# Substitutions in a minibinder against an Amycolatopsis regulator

The target was the sporulation and cell division regulator protein from Amycolatopsis.

Target sequence: MPSEPERSGCDRNRFPAKGTEGELPHGHSVHVHRLDFTLRPQWGDTVTIEANLCYDTKDPLAVTLSFLRDGVEPVEWVLGRDLLVGGMALLVGDGDVRIHPGEDDPGLVWFHLEVPPGRVALTGCRRQLISFLDCTTHLVPLGQEAELMQIDASITRIFTEDRDDLPES

Starting binder sequence: MSRRGFRPFIEVLLEVLRLIKRVAIESGPGEEGVEASRRAIKEEFPGYSVFSRVLDDAIRKVFERLRRRQ

Computed backbone of the complex, before any changes:
Amino acid sequence: MPSEPERSGCDRNRFPAKGTEGELPHGHSVHVHRLDFTLRPQWGDTVTIEANLCYDTKDPLAVTLSFLRDGVEPVEWVLGRDLLVGGMALLVGDGDVRIHPGEDDPGLVWFHLEVPPGRVALTGCRRQLISFLDCTTHLVPLGQEAELMQIDASITRIFTEDRDDLPES
Amino acid sequence: MSRRGFRPFIEVLLEVLRLIKRVAIESGPGEEGVEASRRAIKEEFPGYSVFSRVLDDAIRKVFERLRRRQ
Repeated sequence: MPSEPERSGCDRNRFPAKGTEGELPHGHSVHVHRLDFTLRPQWGDTVTIEANLCYDTKDPLAVTLSFLRDGVEPVEWVLGRDLLVGGMALLVGDGDVRIHPGEDDPGLVWFHLEVPPGRVALTGCRRQLISFLDCTTHLVPLGQEAELMQIDASITRIFTEDRDDLPES
Repeated sequence: MSRRGFRPFIEVLLEVLRLIKRVAIESGPGEEGVEASRRAIKEEFPGYSVFSRVLDDAIRKVFERLRRRQ
């Protein structure tokens, strides 16, 4: 039983975010939450940036972060859902992205993004990120992504293609 | 800068599986072939290593299918 709720660093509009859900025409679902992140530059004041977190069951391994910028195309990052889940609890990294909970403020989650020639650091509210991830797991449970993608059928298909190929010059 | 031009994994799945199959035939479905498959995926489909758990599972399944054929 937790005796100290998470209170620091999180937006007061933490649950549930401004998410939308819908069934799309081909039987897949999309879940979108709009969350605030804090850009933490090495020099100067922090800046609040809105982002859309999107989970589309057509691509069940991925979460898309679209950082909204006034008058400019959004900046998109594609993350593995498993990576984002892991980053809620511990330091995880995958090339251009490192994610970890805050040491001083565990209500925050840090994102370190490699944006050559530099690096960008952002924080988001851990509870809001977990709420988003929970919504995605109701659509596709963790570990069931391969079944939804029909990977077994696709493997069968590539092994039967060789038998069905006709000779070509 | 963001990752632009990234196709959803489902759209490249067959291409990735074909690559794994090709590598397995060329290198054999043993440990050396597994590593060759990982390298080839990283080289031919940069950015998809973020799905390493599913990619490793796919490699094992393709290699198992080839081993059953002897």

All structures and binding outcomes here were predicted by computer, and none was measured in an experiment.

Round 1. The binder received L14M, L17M and V50N. Its Leu14 had touched target Ser154 and Arg157, its Leu17 target Ser154, Ile155 and Ile158, and its Val50 target Asp94. Predicted binding was weaker, so the starting design stayed. Position 14 kept its partners, position 17 traded Ser154 for target Ile151, and the asparagine met target Leu83. Flexible methionines may have packed less firmly.

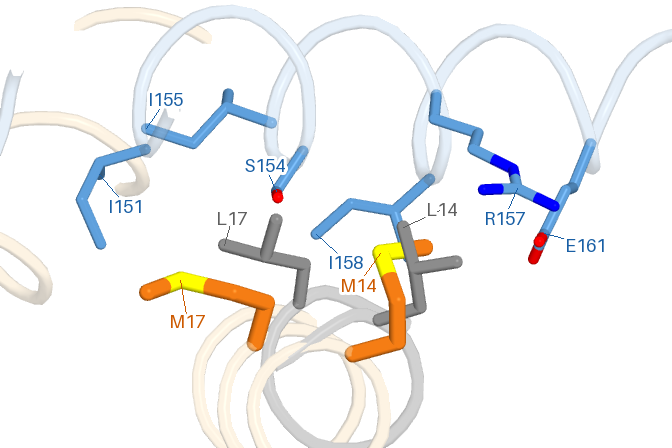
L14M and L17M near target Ser154, Ile155 and Ile158, with old side chains gray, new ones orange and target residues blue. These views use one predicted model apiece and draw its polar contacts as dashes; the discussion ignores those that don't recur across predictions.

Round 2. K21A and V62D replaced a lysine bonded to target Asp162 and the Ile158 backbone, and a valine against target Ile155 and Phe159. Predicted binding was much weaker. No reliable pose emerged, but deleting a salt bridge and putting charge beside hydrophobic residues were both plausible costs.

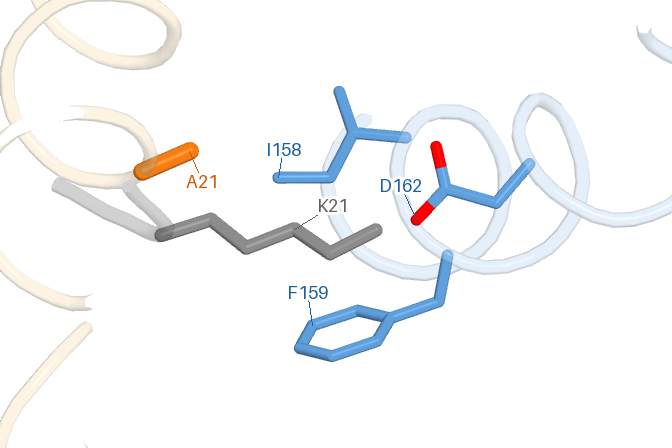
K21A, overlaid on the earlier pose, near target Ile158, Phe159 and Asp162.

Round 3. F6I altered a loop contact with target Val78, and L14P a first-helix contact with target Ser154 and Arg157. Predicted binding was essentially unchanged. Neither new residue made much contact, but the binder shifted and its Arg4 formed a salt bridge with target Glu76, perhaps compensating.

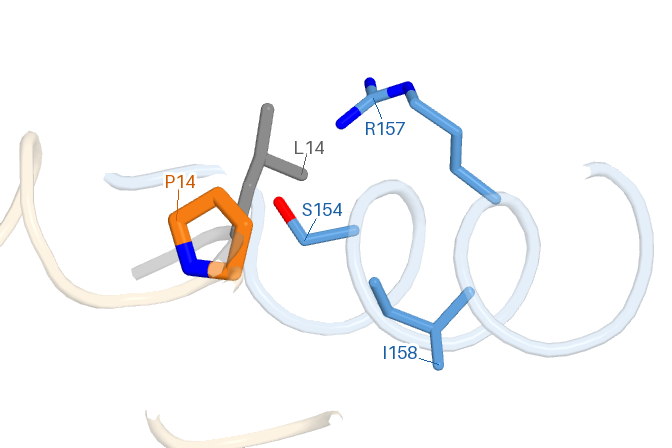
L14P near target Ser154, Arg157 and Ile158.

Round 4. R3E and L13F replaced an arginine grazing target Glu76 and Val78 and a leucine against target Ile151 and Ser154. The pair weakened predicted binding. The phenylalanine added target Met149, while the glutamate found no lasting partner, possibly repelled by Glu76.

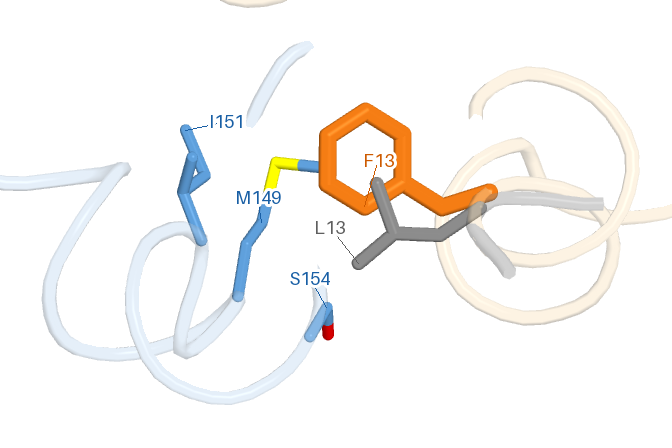
L13F beside target Met149, Ile151 and Ser154.

Round 5. I10F, L13A and L17A changed the binder's first helix, where the isoleucine had touched target Lys58 and Met149 and the leucines had lined the target helix around Ser154. Predicted binding came out weaker. The pose was uncertain, though the small alanines probably left gaps in the packing.

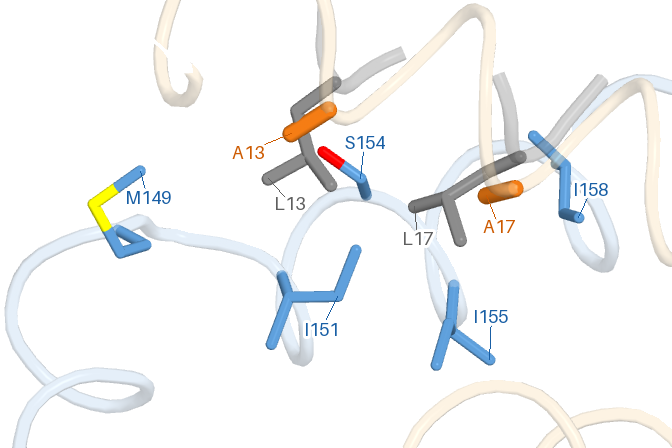
L13A and L17A near target Ile151, Ser154 and Ile155.

Round 6. V50Y replaced the valine beside target Asp94, and K61W a lysine salt-bridged to target Asp152. Predicted binding stayed about level, and neither was kept. The tyrosine added target Leu83 and the tryptophan target Ala146 and Ile151, so extra packing may have offset the lost charge pair.

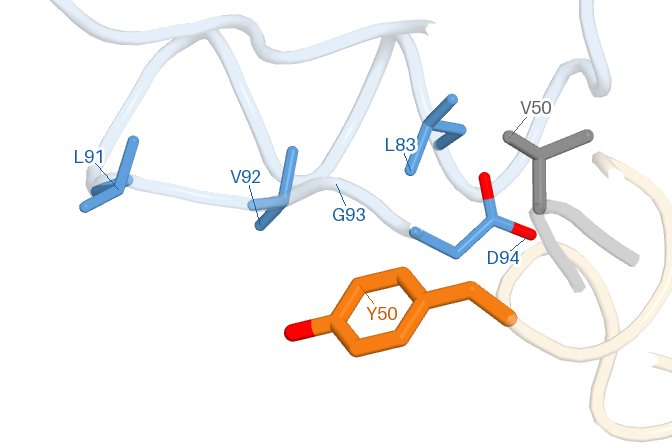
V50Y near target Leu83 and Asp94, with the old binder overlaid on the new pose.

Round 7. L13H and F51Y replaced the leucine against target Ile151 and Ser154 and a loop phenylalanine against target Leu61, Ala62 and Gly80. Predicted binding was stronger, making this the best design so far. The histidine hydrogen-bonded to target Ser154 and the tyrosine to target Asp59. Either polar group could have helped by supplying a bond its hydrocarbon predecessor could not.

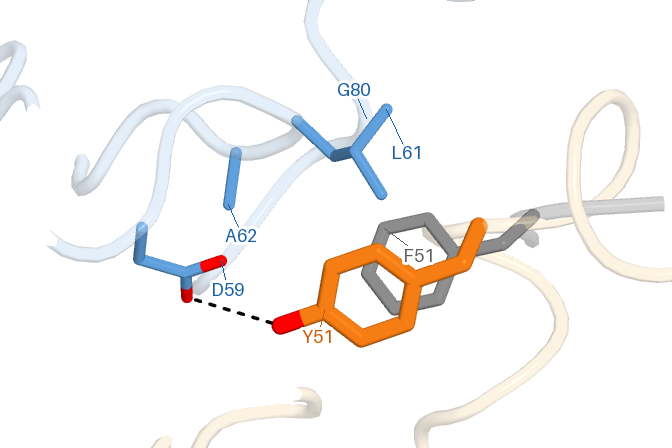
F51Y near target Asp59, Leu61, Ala62 and Gly80.

Round 8. H13L and R65E exchanged residues hydrogen-bonded to target Ser154 and Thr156, respectively. The result was weaker predicted binding. The leucine settled on target Ile151 and Ser154, and the glutamate on target Ile155 and Phe159. Both hydrogen bonds vanished, and either loss might have been responsible.

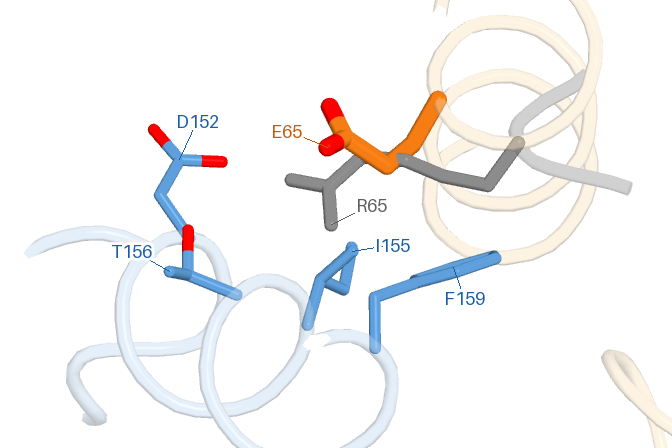
R65E near target Asp152, Thr156 and Phe159.

Round 9. F6M changed the ring on target Val78, and V62M the third-helix valine on target Ile155 and Phe159. Predicted binding weakened. Binder Met6 only brushed Val78, while binder Met62 kept both partners. Losing the ring's flat packing surface was one possible cause.

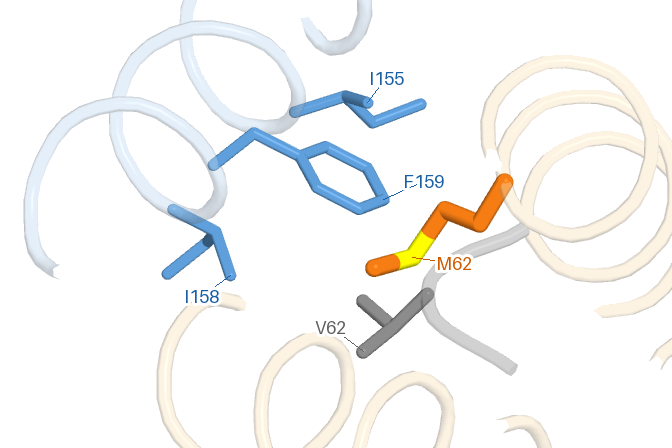
V62M beside target Ile155, Ile158 and Phe159.

Round 10. M1L and F9T replaced a methionine whose backbone paired with target Val78 and a phenylalanine against target Met149 and Ile151. Predicted binding was far weaker. The binder shifted, the leucine moved to target Val120, and the threonine had no stable partner. Binder Arg3 also left target Glu76, suggesting a loosened N-terminal segment.

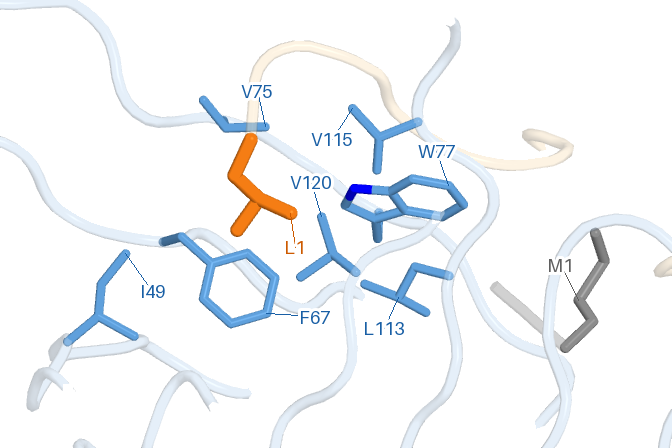
M1L near target Trp77 and Val120, with the old binder overlaid on the new pose.

Round 11. H13Y, V62I and R69F altered residues that had, respectively, hydrogen-bonded to target Ser154, touched target Ile155 and Phe159, and leaned on Phe159. Together they gave weaker predicted binding. The isoleucine kept its partners, but the tyrosine packed without the hydrogen bond and the phenylalanine lost contact, making those two the likelier causes.

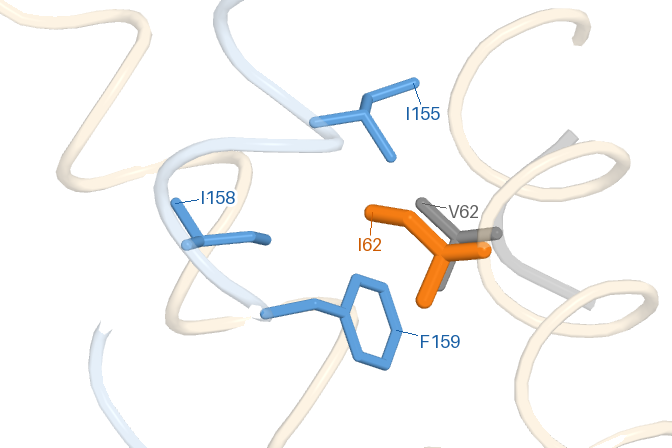
V62I near target Ile155, Ile158 and Phe159.

Round 12. V62I, at the contact with target Ile155 and Phe159, returned alongside F6Y, at the ring on target Val78. Predicted binding grew stronger, and both were carried forward. Binder Tyr6 retained Val78 and hydrogen-bonded to target Asp59, which binder Tyr51 released. The new bond or fuller packing by isoleucine might explain the gain.

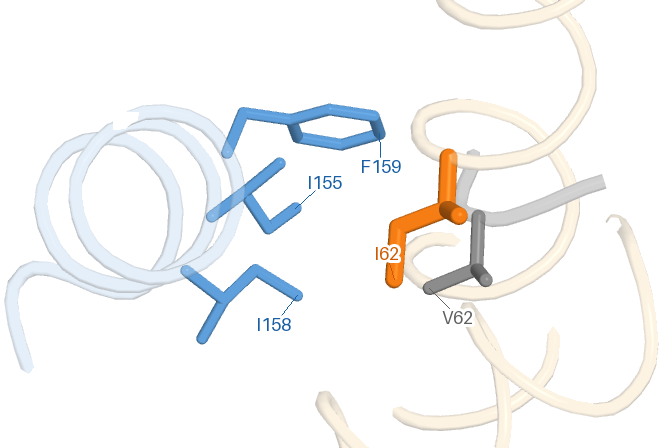
V62I beside target Ile155, Ile158 and Phe159.

Round 13. L14E, R18A and S49P came together. The leucine had touched target Ser154 and Arg157, the arginine had paired with target Glu161 while lying near Arg157, and the serine had touched target Asp94. Stronger predicted binding made this the best design so far. The glutamate formed a salt bridge with Arg157, the alanine removed a nearby positive charge, and the proline met target Leu61. Better charge matching probably contributed, though no substitution was tested alone.

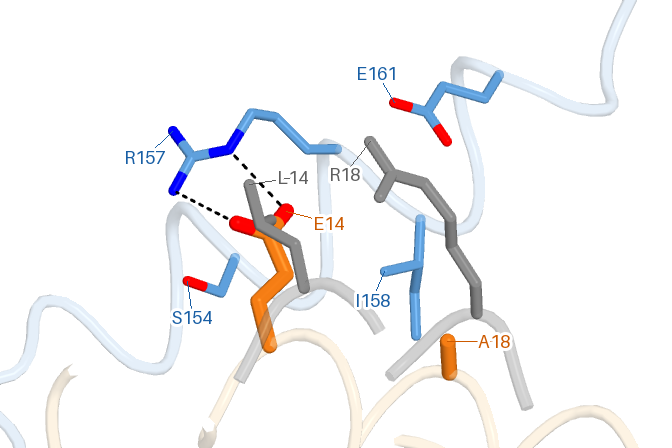
L14E and R18A near target Ser154, Arg157 and Glu161.

Round 14. F9L, V54I and K61R changed a ring against target Leu61, Ala62 and Val78, a valine among target Leu61, Glu145, Ala146 and Ile151, and the lysine paired with target Asp152. Predicted binding became much weaker. The arginine preserved the salt bridge, but the leucine lost Ala62 and Val78, and the isoleucine lost Ile151. Shape seemed to matter even among hydrophobic residues.

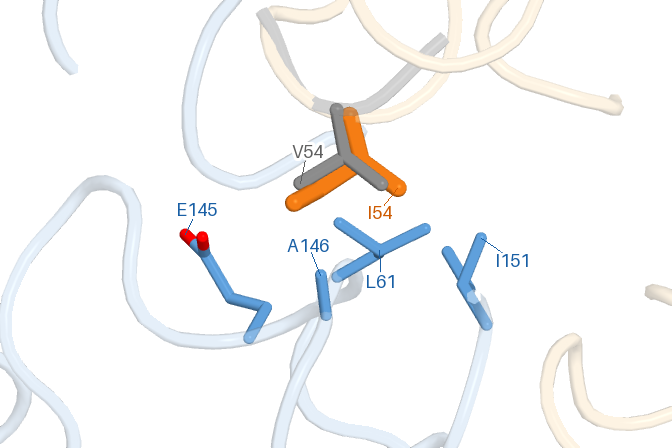
V54I among target Leu61, Glu145, Ala146 and Ile151.

Round 15. E14K and R53V replaced the salt-bridge partners of target Arg157 and Asp82; the binder's arginine had also touched target Leu142 and Gly143. This variant was predicted to bind more weakly. The lysine faced a like charge, and the valine kept only a backbone bond to Asp82, so the broken charge pairs were a likely reason.

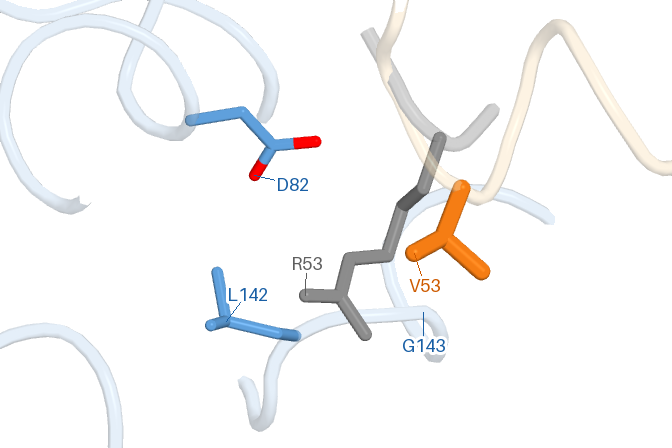
R53V near target Asp82, Leu142 and Gly143.

Round 16. F9P replaced the phenylalanine on target Leu61, Ala62 and Val78, and A58I an alanine grazing target Ile151 and Ile155. Predicted binding weakened sharply. The isoleucine touched Ile151, and the proline only target Asp59. Proline has neither an aromatic ring nor an amide hydrogen, which plausibly explained the loss of both packing and a backbone bond to Asp59.

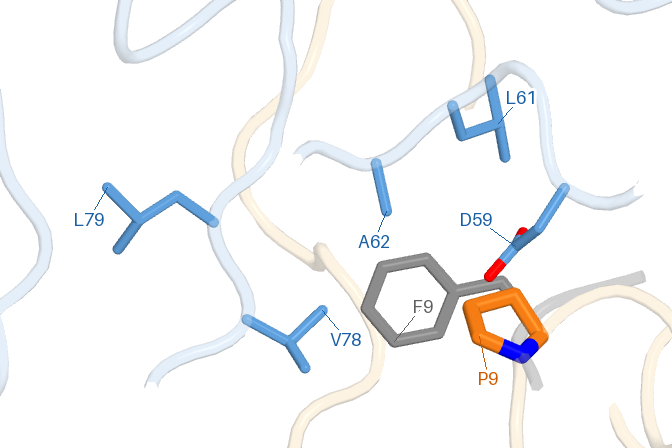
F9P near target Asp59, Leu61, Ala62 and Val78.

Round 17. Y6L and A58L replaced the tyrosine bonded to target Asp59 and the alanine near target Ile151. Predicted binding was far weaker. Binder Leu6 lay on target Trp77 and Val78 without that bond, and binder Leu58 on Ile151. As in round 16, N-terminal backbone bonds to target Glu76 and Val78 disappeared, hinting that bulk at position 58 disturbed the fit.

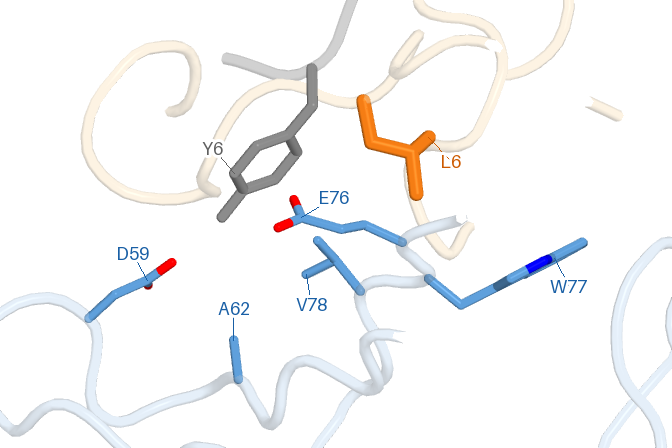
Y6L near target Asp59, Trp77 and Val78.

Round 18. M1L and V50Q changed residues whose backbones bonded to target Val78 and Asp94, respectively. Weaker predicted binding followed. The glutamine kept its bond, but the leucine rested on target Trp77 and lost the Val78 pairing, a possible cost also seen in round 10.

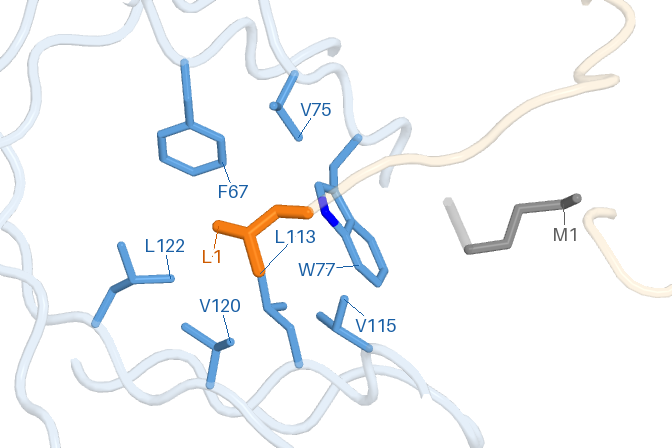
M1L near target Val75 and Trp77, with the old binder overlaid on the new pose.

The best design overall came from round 13 and carried F6Y, L13H, L14E, R18A, S49P, F51Y and V62I. Its predicted binding was much stronger than the starting design's, with a confidently modelled interface.

Final binder sequence: MSRRGYRPFIEVHEEVLALIKRVAIESGPGEEGVEASRRAIKEEFPGYPVYSRVLDDAIRKIFERLRRRQ

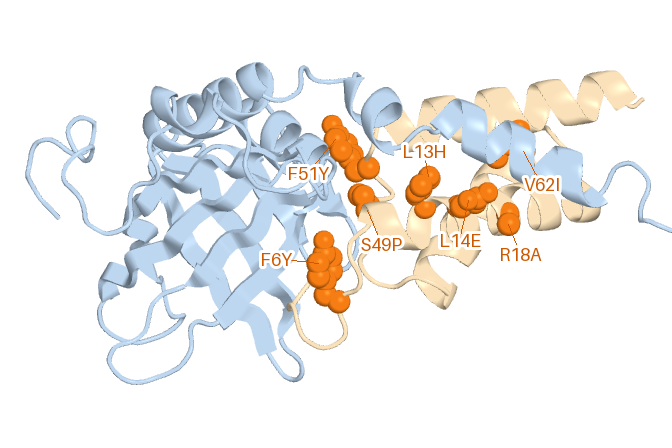
The final complex, with the target pale blue, the binder pale orange and side chains that differ from the start as orange spheres.

Along the target's Glu76–Val78 strand and Asp59 loop, the predictions favored a binder with Met1 and Arg3 pairing through their backbones, tyrosine at 6 and phenylalanine at 9. Along the target's Ile151–Asp162 helix, they favored hydrophobic binder residues Leu17 and Ile62 amid matched polar groups: histidine at 13 for target Ser154, glutamate at 14 for Arg157, lysine at 21 for Asp162 and arginine at 65 for Thr156. Between these regions, binder Tyr51 ended up against target Leu83 and Val92, binder Arg53 paired with target Asp82, and compact binder Val54 fitted against target Leu61.

Because substitutions were always combined, the cautions remained inferences. The predictions favored avoiding a non-aromatic residue at binder position 9, leucine at 1, bulk at 58, negative charge at 62, and positive charge facing target Arg157.